An antibody approaching this site on the DUF488 domain-containing protein faced a mixed chemical problem: a largely helical surface crowded with carboxylates, with basic and hydrophobic side chains scattered among them. Every structure and outcome here reflects a prediction model's view of the interface, with nothing measured at the bench.

The target sequence was: MIYTSYFAKLKELEKHNIIPISICGKTPDWYKGLQYKKLAPKYGFFMEWKKNHDNDYYIERFKVEVLDVLDATTVIKELNYLVPNVNGKDIALICYEKPSDFCHRYLVAEWLNQNGFQCEEWRRK

The starting Fv was: VH: EVQLVQSGAEVKKPGSSVKVSCKASGGTFRSSAISWVRQAPGQGLEWMGVIIVRRGRTDYAQKFQGRVTITADESTSTAYMELSSLRSEDTAVYYCARRKRGETFAYIVYWGQGTLVTVSS VL: NFMLTQPHSVSESPGKTVTISCTRSSGDIENYGVQWYQQRPGSAPTTVIYRDDKRPSGVPDRFSGSIDSSSNSASLTISGLKTEDEADYYCQSGELLKRIIVFGGGTKLTVL

Predicted complex (target, then binder):
């Protein structure tokens, strides 16, 4: 199973044996876990987005510069390669923002589902 | 304060076209996204499409693809929706709607007053 | 594409609390955000909630929104009901990469 989540949930994810993988361009200094930066926003449009505060701009740039140049099957294989003994293990693609905030992880979730890979936000069960 | 003021009611014959205007004031027009939504008598709200003004990008609901054209004129801060090949089923109130500043086009916050278009033979 | 399902009507007495539900048929509702619109008879819609739980300026705090991920649904809650709240209420969601917007079928709120 592939989830999305955020850094504040790391301890809960670990309790449930869900392997976190950061999809941020830069992680918190204390974070020592796995990273997959091919799904991170590109610096150029991210910095422009911080200035213009236009989420439609961000969505378009993330689609064109990040998602459209990737193959979802290949991304899944690379994510699985990062996780030792991946059979039967769940992973979570994590970023900074809490669920009420806009975040690129939701674009990744939509993209994975469109390509036949189930992906949803982690919720405590 | 954001306001959206639409053109007046129109009566059209089947087979003709209608073009409804939506003049925006307040906020920055270039940074806006304007959606068009219609409501037939006694019916619910139906999304027709959107224009992202800065990029001139349009996206249309599949039902209206090929019949609807949404445009924007930055010099007058006015968006337009043109619906062609009108039928009696196109009788509705047509609304323009604008997103919350900085949010996605889907987060509509501001609505025009509506424009009644009546299609009758 | 997905659908949003709302009850056809709800009713409640003045001063009470009502909750209107909106269930998304596919795709995680939490990923897309939900808006709520109020439409009084003969009037244009107005936005009472955007992005799940946020109120535009001028909307009373007795209007609140929430998401229930387990049922893939959103709720509009109106407390301290007033006769002026009698209206049709529509939920709305979408898809960001596909750039589509979908409205629910609407709920008629009667305040008796």

Numbering is sequential along each chain; antibody residues are marked heavy or light, and unmarked residues are the target's. Initially, heavy Arg99 paired with Asp54 and Asp56, the CDR-L3 backbone gripped Glu110, and CDR-L1 lay against Tyr106, Glu121 and Arg123.

Light p.Asp28Thr, applied to this Fv, yielded a tighter predicted binder and became the incumbent. In CDR-L1, the aspartate had hydrogen-bonded to the Glu121 backbone, whereas threonine rested against Glu120. A backbone bond between heavy Gly102 and Asn55 also disappeared. Removing a negative charge beside two glutamates plausibly outweighed those losses.

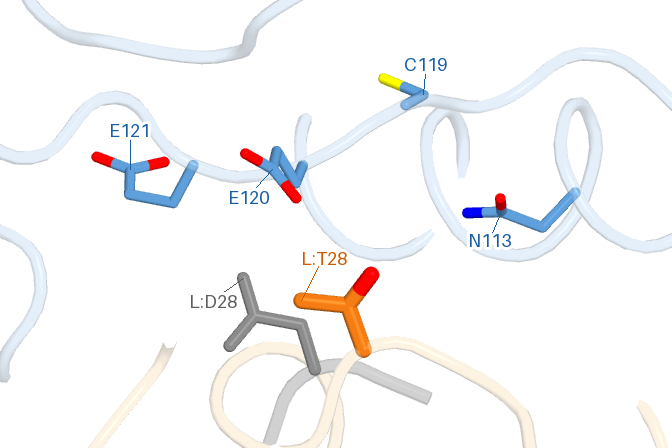
Light p.Asp28Thr is shown near Glu120 and Glu121, with the old side chain gray, the new one orange and target residues blue. Throughout, dashed lines are the polar contacts of just the one model drawn; the text counts only contacts that most of the models share.

As a variant of the incumbent, heavy p.Arg99Ser with light p.Glu95Asp was a weaker binder in the model. The CDR-H3 serine gave up arginine's salt bridges to Asp54 and Asp56, while the CDR-L3 aspartate still held a like charge near Glu110. Heavy Arg55 picked up Asp54, but light Arg99 lost Asp56 and light Lys98 its bond to Glu110. Poorer charge pairing seemed the likely cause, though neither change was isolated.

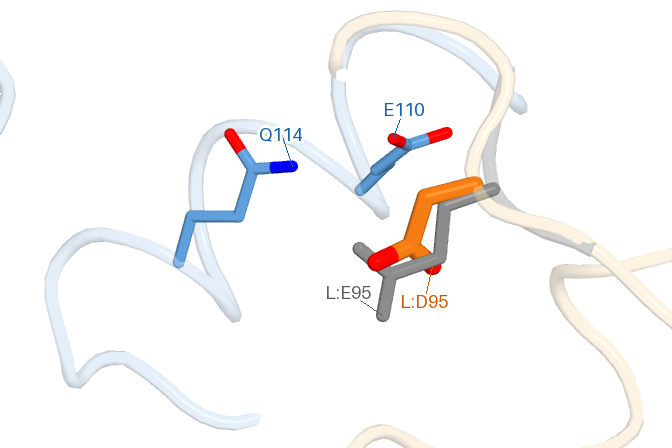
Light p.Glu95Asp is shown with Glu110 and Gln114.

The candidate combining light p.Leu97Ile and light p.Arg99Ser was computed to be probably a worse binder. In CDR-L3, leucine had nestled among Lys63, Leu67, Leu107, Glu110 and Trp111; isoleucine, which branches nearer the backbone, no longer reached Leu67 or Trp111. Serine also surrendered a salt bridge to Asp56, so either change could have been responsible.

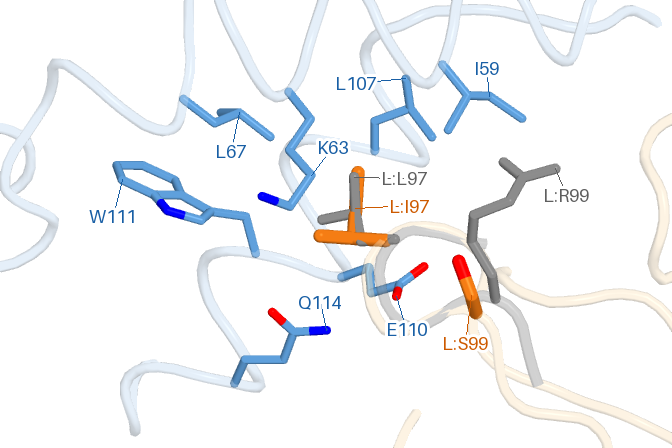
Light p.Leu97Ile and light p.Arg99Ser appear with Lys63, Leu67, Leu107 and Trp111.

When it came to heavy p.Thr104Ile with light p.Thr28His, predicted binding got worse. The CDR-H3 threonine had touched both Ile59 and Phe102, and isoleucine kept only Phe102. Histidine added contact with Gln118 and a hydrogen bond to Glu120, but those additions did not rescue the pair.

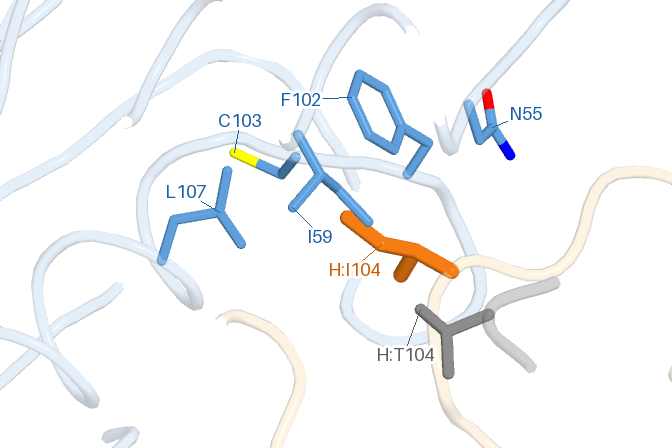
Heavy p.Thr104Ile is shown near Ile59 and Phe102, with the old binder laid onto the new pose.

Light p.Leu96Gly with light p.Arg99Pro was set against the incumbent, and its modelled binding was far inferior. The leucine had leaned on Leu107 and bonded through its backbone to Glu110, while the arginine paired with Asp56. The variant could not be placed reliably, leaving no new contacts to read. A flexible glycine and a constraining proline may together have disturbed the shape of CDR-L3.

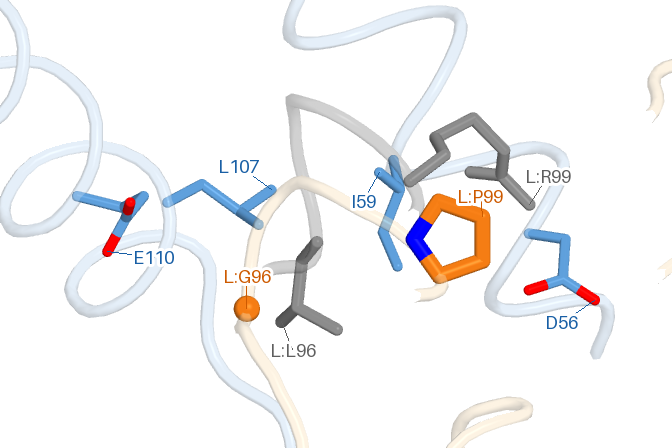
Light p.Leu96Gly and light p.Arg99Pro appear with Asp56, Ile59, Leu107 and Glu110.

Heavy p.Arg55Phe with light p.Asn31Trp yielded a far tighter predicted binder, and both were carried forward. In CDR-H2, phenylalanine kept arginine's packing against Tyr57 and Glu60, while heavy Arg57 took over the Glu60 salt bridge. In CDR-L1, asparagine had touched only Tyr106, whereas tryptophan also covered Ala109, Glu120 and Glu121. Either ring offered a broad, rigid packing surface, and this candidate could not apportion the credit.

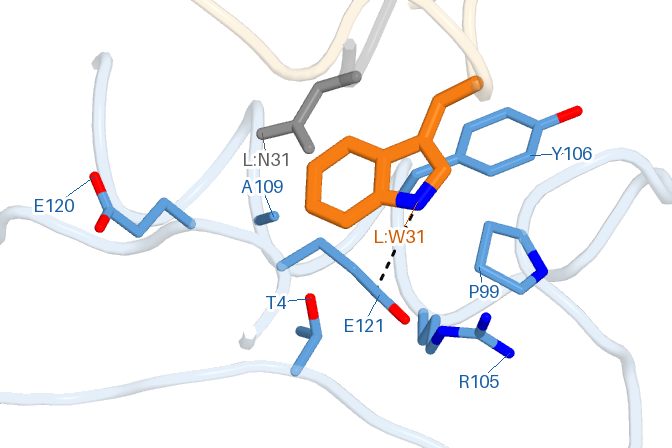
Light p.Asn31Trp is shown with Tyr106, Ala109, Glu120 and Glu121.

As a variant of this new incumbent, heavy p.Ser31Arg with light p.Leu97Lys was predicted to be a far weaker binder. The CDR-H1 serine had merely grazed Asp54, whereas the leucine had occupied the pocket by Leu67 and Trp111. No trustworthy pose emerged. The cost of putting a charge among hydrophobic groups made lysine the likelier culprit, without clearing arginine.

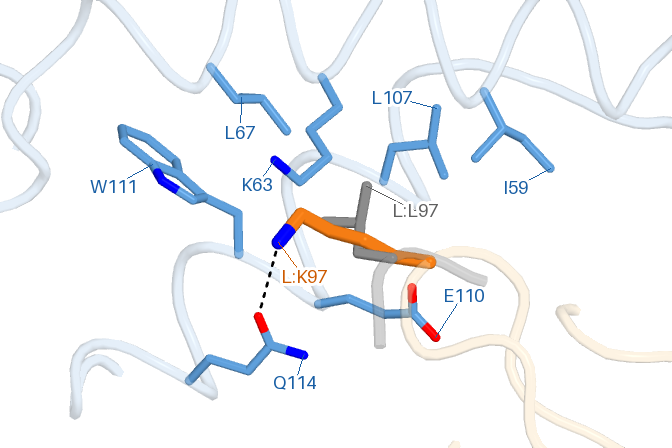
Light p.Leu97Lys is shown with Lys63, Leu67, Leu107 and Trp111.

The prediction for heavy p.Thr104Val with light p.Gly33Asp read as probably a much worse binder. Valine lay against Ile59 as threonine had, and neither residue at light 33, in CDR-L1, made a lasting target contact. Heavy Arg99 and heavy Phe105 stopped packing against Asp56, although light Arg99 regained its salt bridge there. These small shifts did not explain so large a drop.

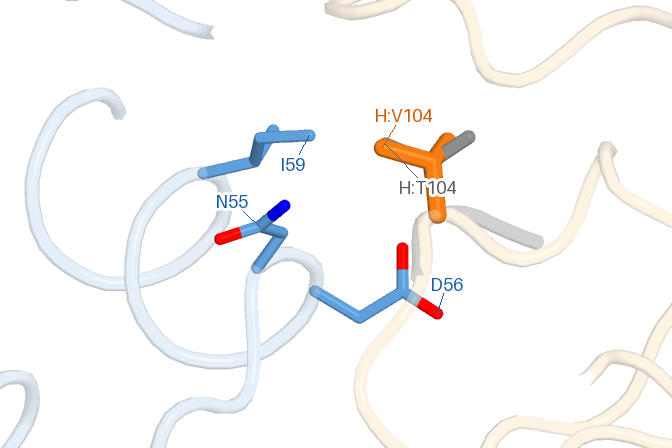
Heavy p.Thr104Val appears with Asn55, Asp56 and Ile59.

With light p.Trp31Phe, expected binding stayed about where it was, and the incumbent stood. Phenylalanine retained Tyr106, Ala109 and Glu121 but let go of Glu120, suggesting that the indole's extra reach contributed little.

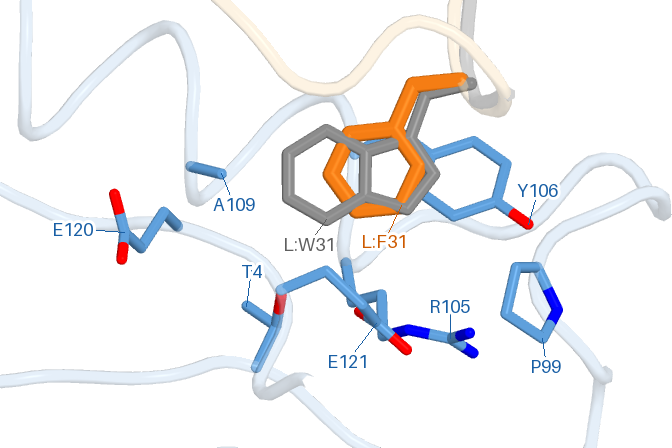
Light p.Trp31Phe is shown with Tyr106, Ala109, Glu120 and Glu121.

Set against the incumbent, heavy p.Arg99Lys with light p.Thr28Asn was essentially indistinguishable in computed binding and was not retained. Lysine preserved the salt bridges to Asp54 and Asp56, which argued that positive charge mattered more than the guanidinium group itself. Asparagine, uncharged like threonine, likewise only brushed the region around Glu120 and Glu121.

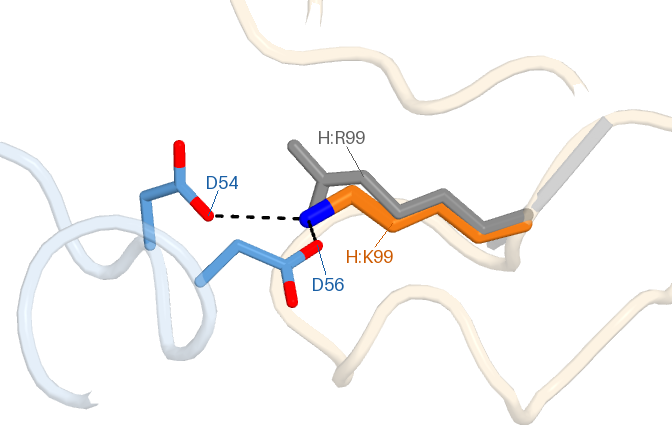
Heavy p.Arg99Lys appears with Asp54 and Asp56.

Heavy p.Phe55Tyr with light p.Leu97Val yielded a looser predicted binder. Tyrosine sat against Tyr57 and Glu60 just as phenylalanine had. The shorter valine kept most of leucine's contacts, including the backbone bond to Glu110, but fell short of Trp111. That suggested an underfilled pocket, although a cost from the tyrosine hydroxyl could not be excluded.

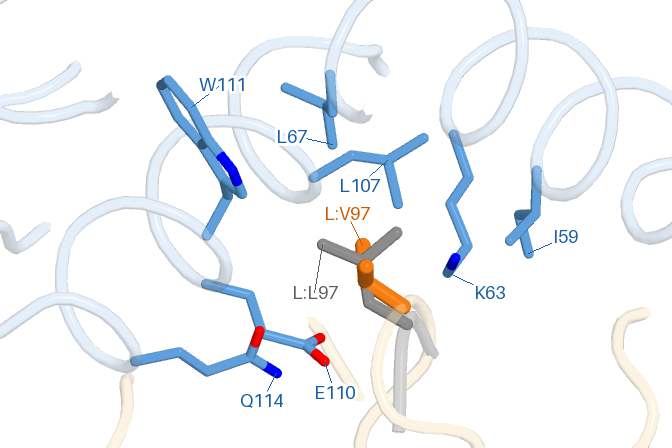
Light p.Leu97Val is shown with Lys63, Leu67, Leu107, Glu110 and Trp111.

As a variant of the incumbent, light p.Trp31Ile was about equally effective in the model and was not kept. Of tryptophan's partners, isoleucine held only Tyr106 and Ala109; elsewhere, light Tyr32 lost a hydrogen bond to Glu110 and heavy Thr104 gained contact with Phe102. An aromatic ring was apparently dispensable at light 31.

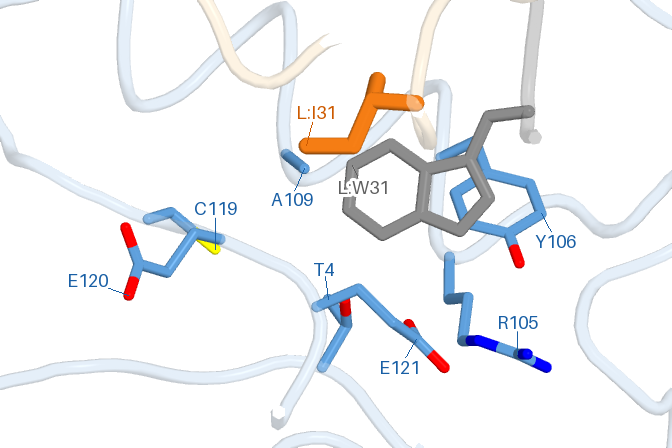
Light p.Trp31Ile appears with Tyr106, Ala109, Glu120 and Glu121.

Light p.Glu30Asp was computed to be probably a neutral change, leaving the incumbent in place. The CDR-L1 glutamate had formed a salt bridge with Arg123, and aspartate did the same. The long, flexible arginine could presumably accommodate a partner one methylene shorter.

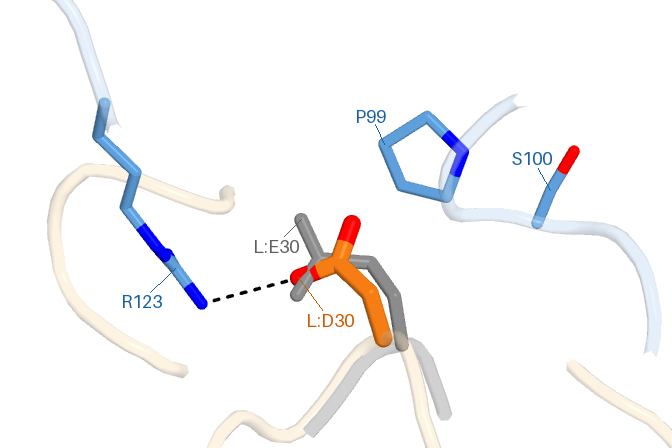
Light p.Glu30Asp is shown with Pro99, Ser100 and Arg123.

As for light p.Glu30Ile with light p.Glu95Arg, predicted binding stayed roughly level, and neither change was adopted. Isoleucine exchanged the Arg123 salt bridge for packing against Pro99 and Ser100. Arginine removed the like charge beside Glu110, yet only skimmed that residue without pairing with it. Gains and losses may have cancelled, or both may have been small.

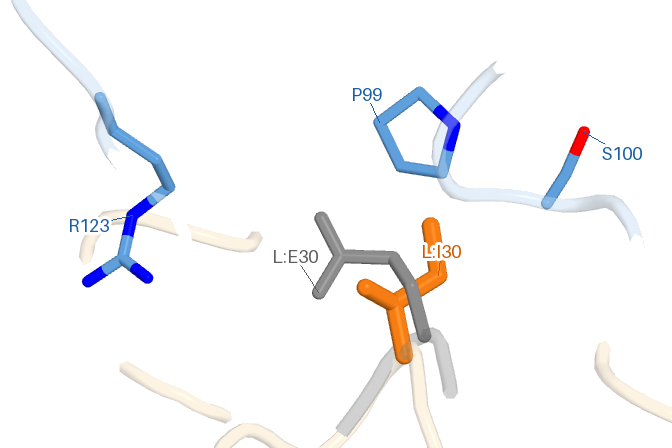
Light p.Glu30Ile appears with Pro99, Ser100 and Arg123.

The light p.Leu97Gly variant was set against the incumbent, and its modelled binding proved far inferior. Glycine preserved the backbone bond to Glu110 but forfeited all of leucine's packing, and neighbouring light Leu96 came away from Ile59 and Leu107. As a lone change, this gave the clearest evidence that the light Leu97 side chain mattered, probably both filling the pocket and steadying the loop.

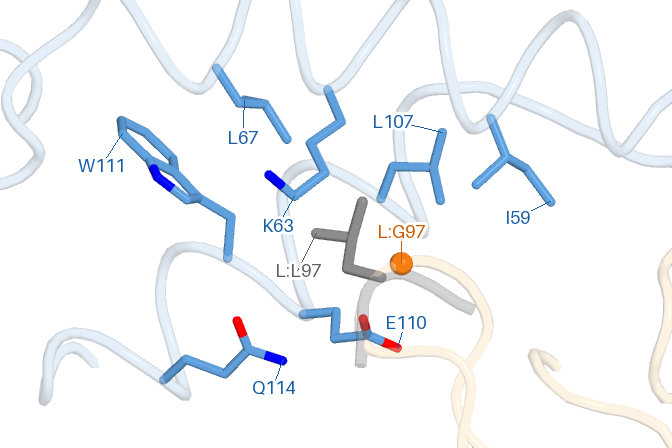
Light p.Leu97Gly is shown with Ile59, Lys63, Leu67, Leu107, Glu110 and Trp111.

Light p.Trp31Asn with light p.Glu95Leu yielded a tighter predicted binder, which became the incumbent. Asparagine restored the starting residue and shrank that position's contacts to Tyr106 alone. Leucine packed against Glu110, where glutamate had presented a like charge. Replacing repulsion with packing was a plausible source of the gain, since the aspartate tried there had kept the charge and the arginine had hardly made contact, but leucine was never tested alone.

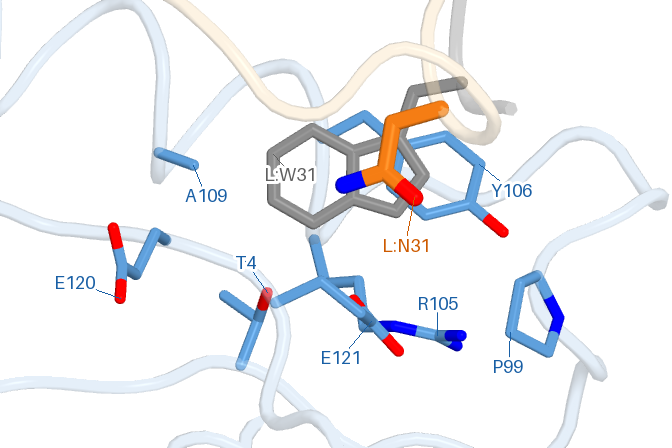
Light p.Trp31Asn appears with Tyr106, Ala109, Glu120 and Glu121.

That candidate was the best overall, with the sequence: VH: EVQLVQSGAEVKKPGSSVKVSCKASGGTFRSSAISWVRQAPGQGLEWMGVIIVRFGRTDYAQKFQGRVTITADESTSTAYMELSSLRSEDTAVYYCARRKRGETFAYIVYWGQGTLVTVSS VL: NFMLTQPHSVSESPGKTVTISCTRSSGTIENYGVQWYQQRPGSAPTTVIYRDDKRPSGVPDRFSGSIDSSSNSASLTISGLKTEDEADYYCQSGLLLKRIIVFGGGTKLTVL

It was predicted to bind far better than the starting Fv, through a confidently modelled interface, and differed from it only by heavy p.Arg55Phe, light p.Asp28Thr and light p.Glu95Leu. Because light Trp31 had proved replaceable, heavy Phe55 looked the likelier source of their large joint gain, though no candidate isolated it.

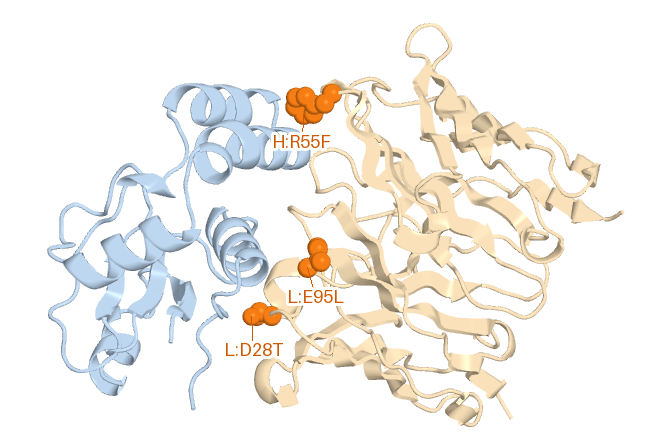
The whole final complex is shown with the target pale blue, the binder pale orange and the side chains that differ from the start as orange spheres.

Taken together, the predictions favored a binder anchored by CDR-L3, with the backbone of light 96 to 98 bonded to Glu110 and a leucine at light 97 reaching Leu67 and Trp111. Every candidate that replaced this leucine fared worse, as did the one putting glycine at light 96 and proline at light 99. On the heavy chain, they favored a positive charge at 99 for Asp54 and Asp56, phenylalanine at 55 against Tyr57 and Glu60, and threonine at 104 beside Ile59 and Phe102, although all three preferences rested on paired changes. Light 30 and 31 tolerated quite different side chains, while light 33 seemed safest left as glycine. Finally, the predictions favored keeping carboxylates away from the target's glutamates, with a small uncharged residue at light 28 beside Glu120 and Glu121, and a leucine at light 95 against Glu110.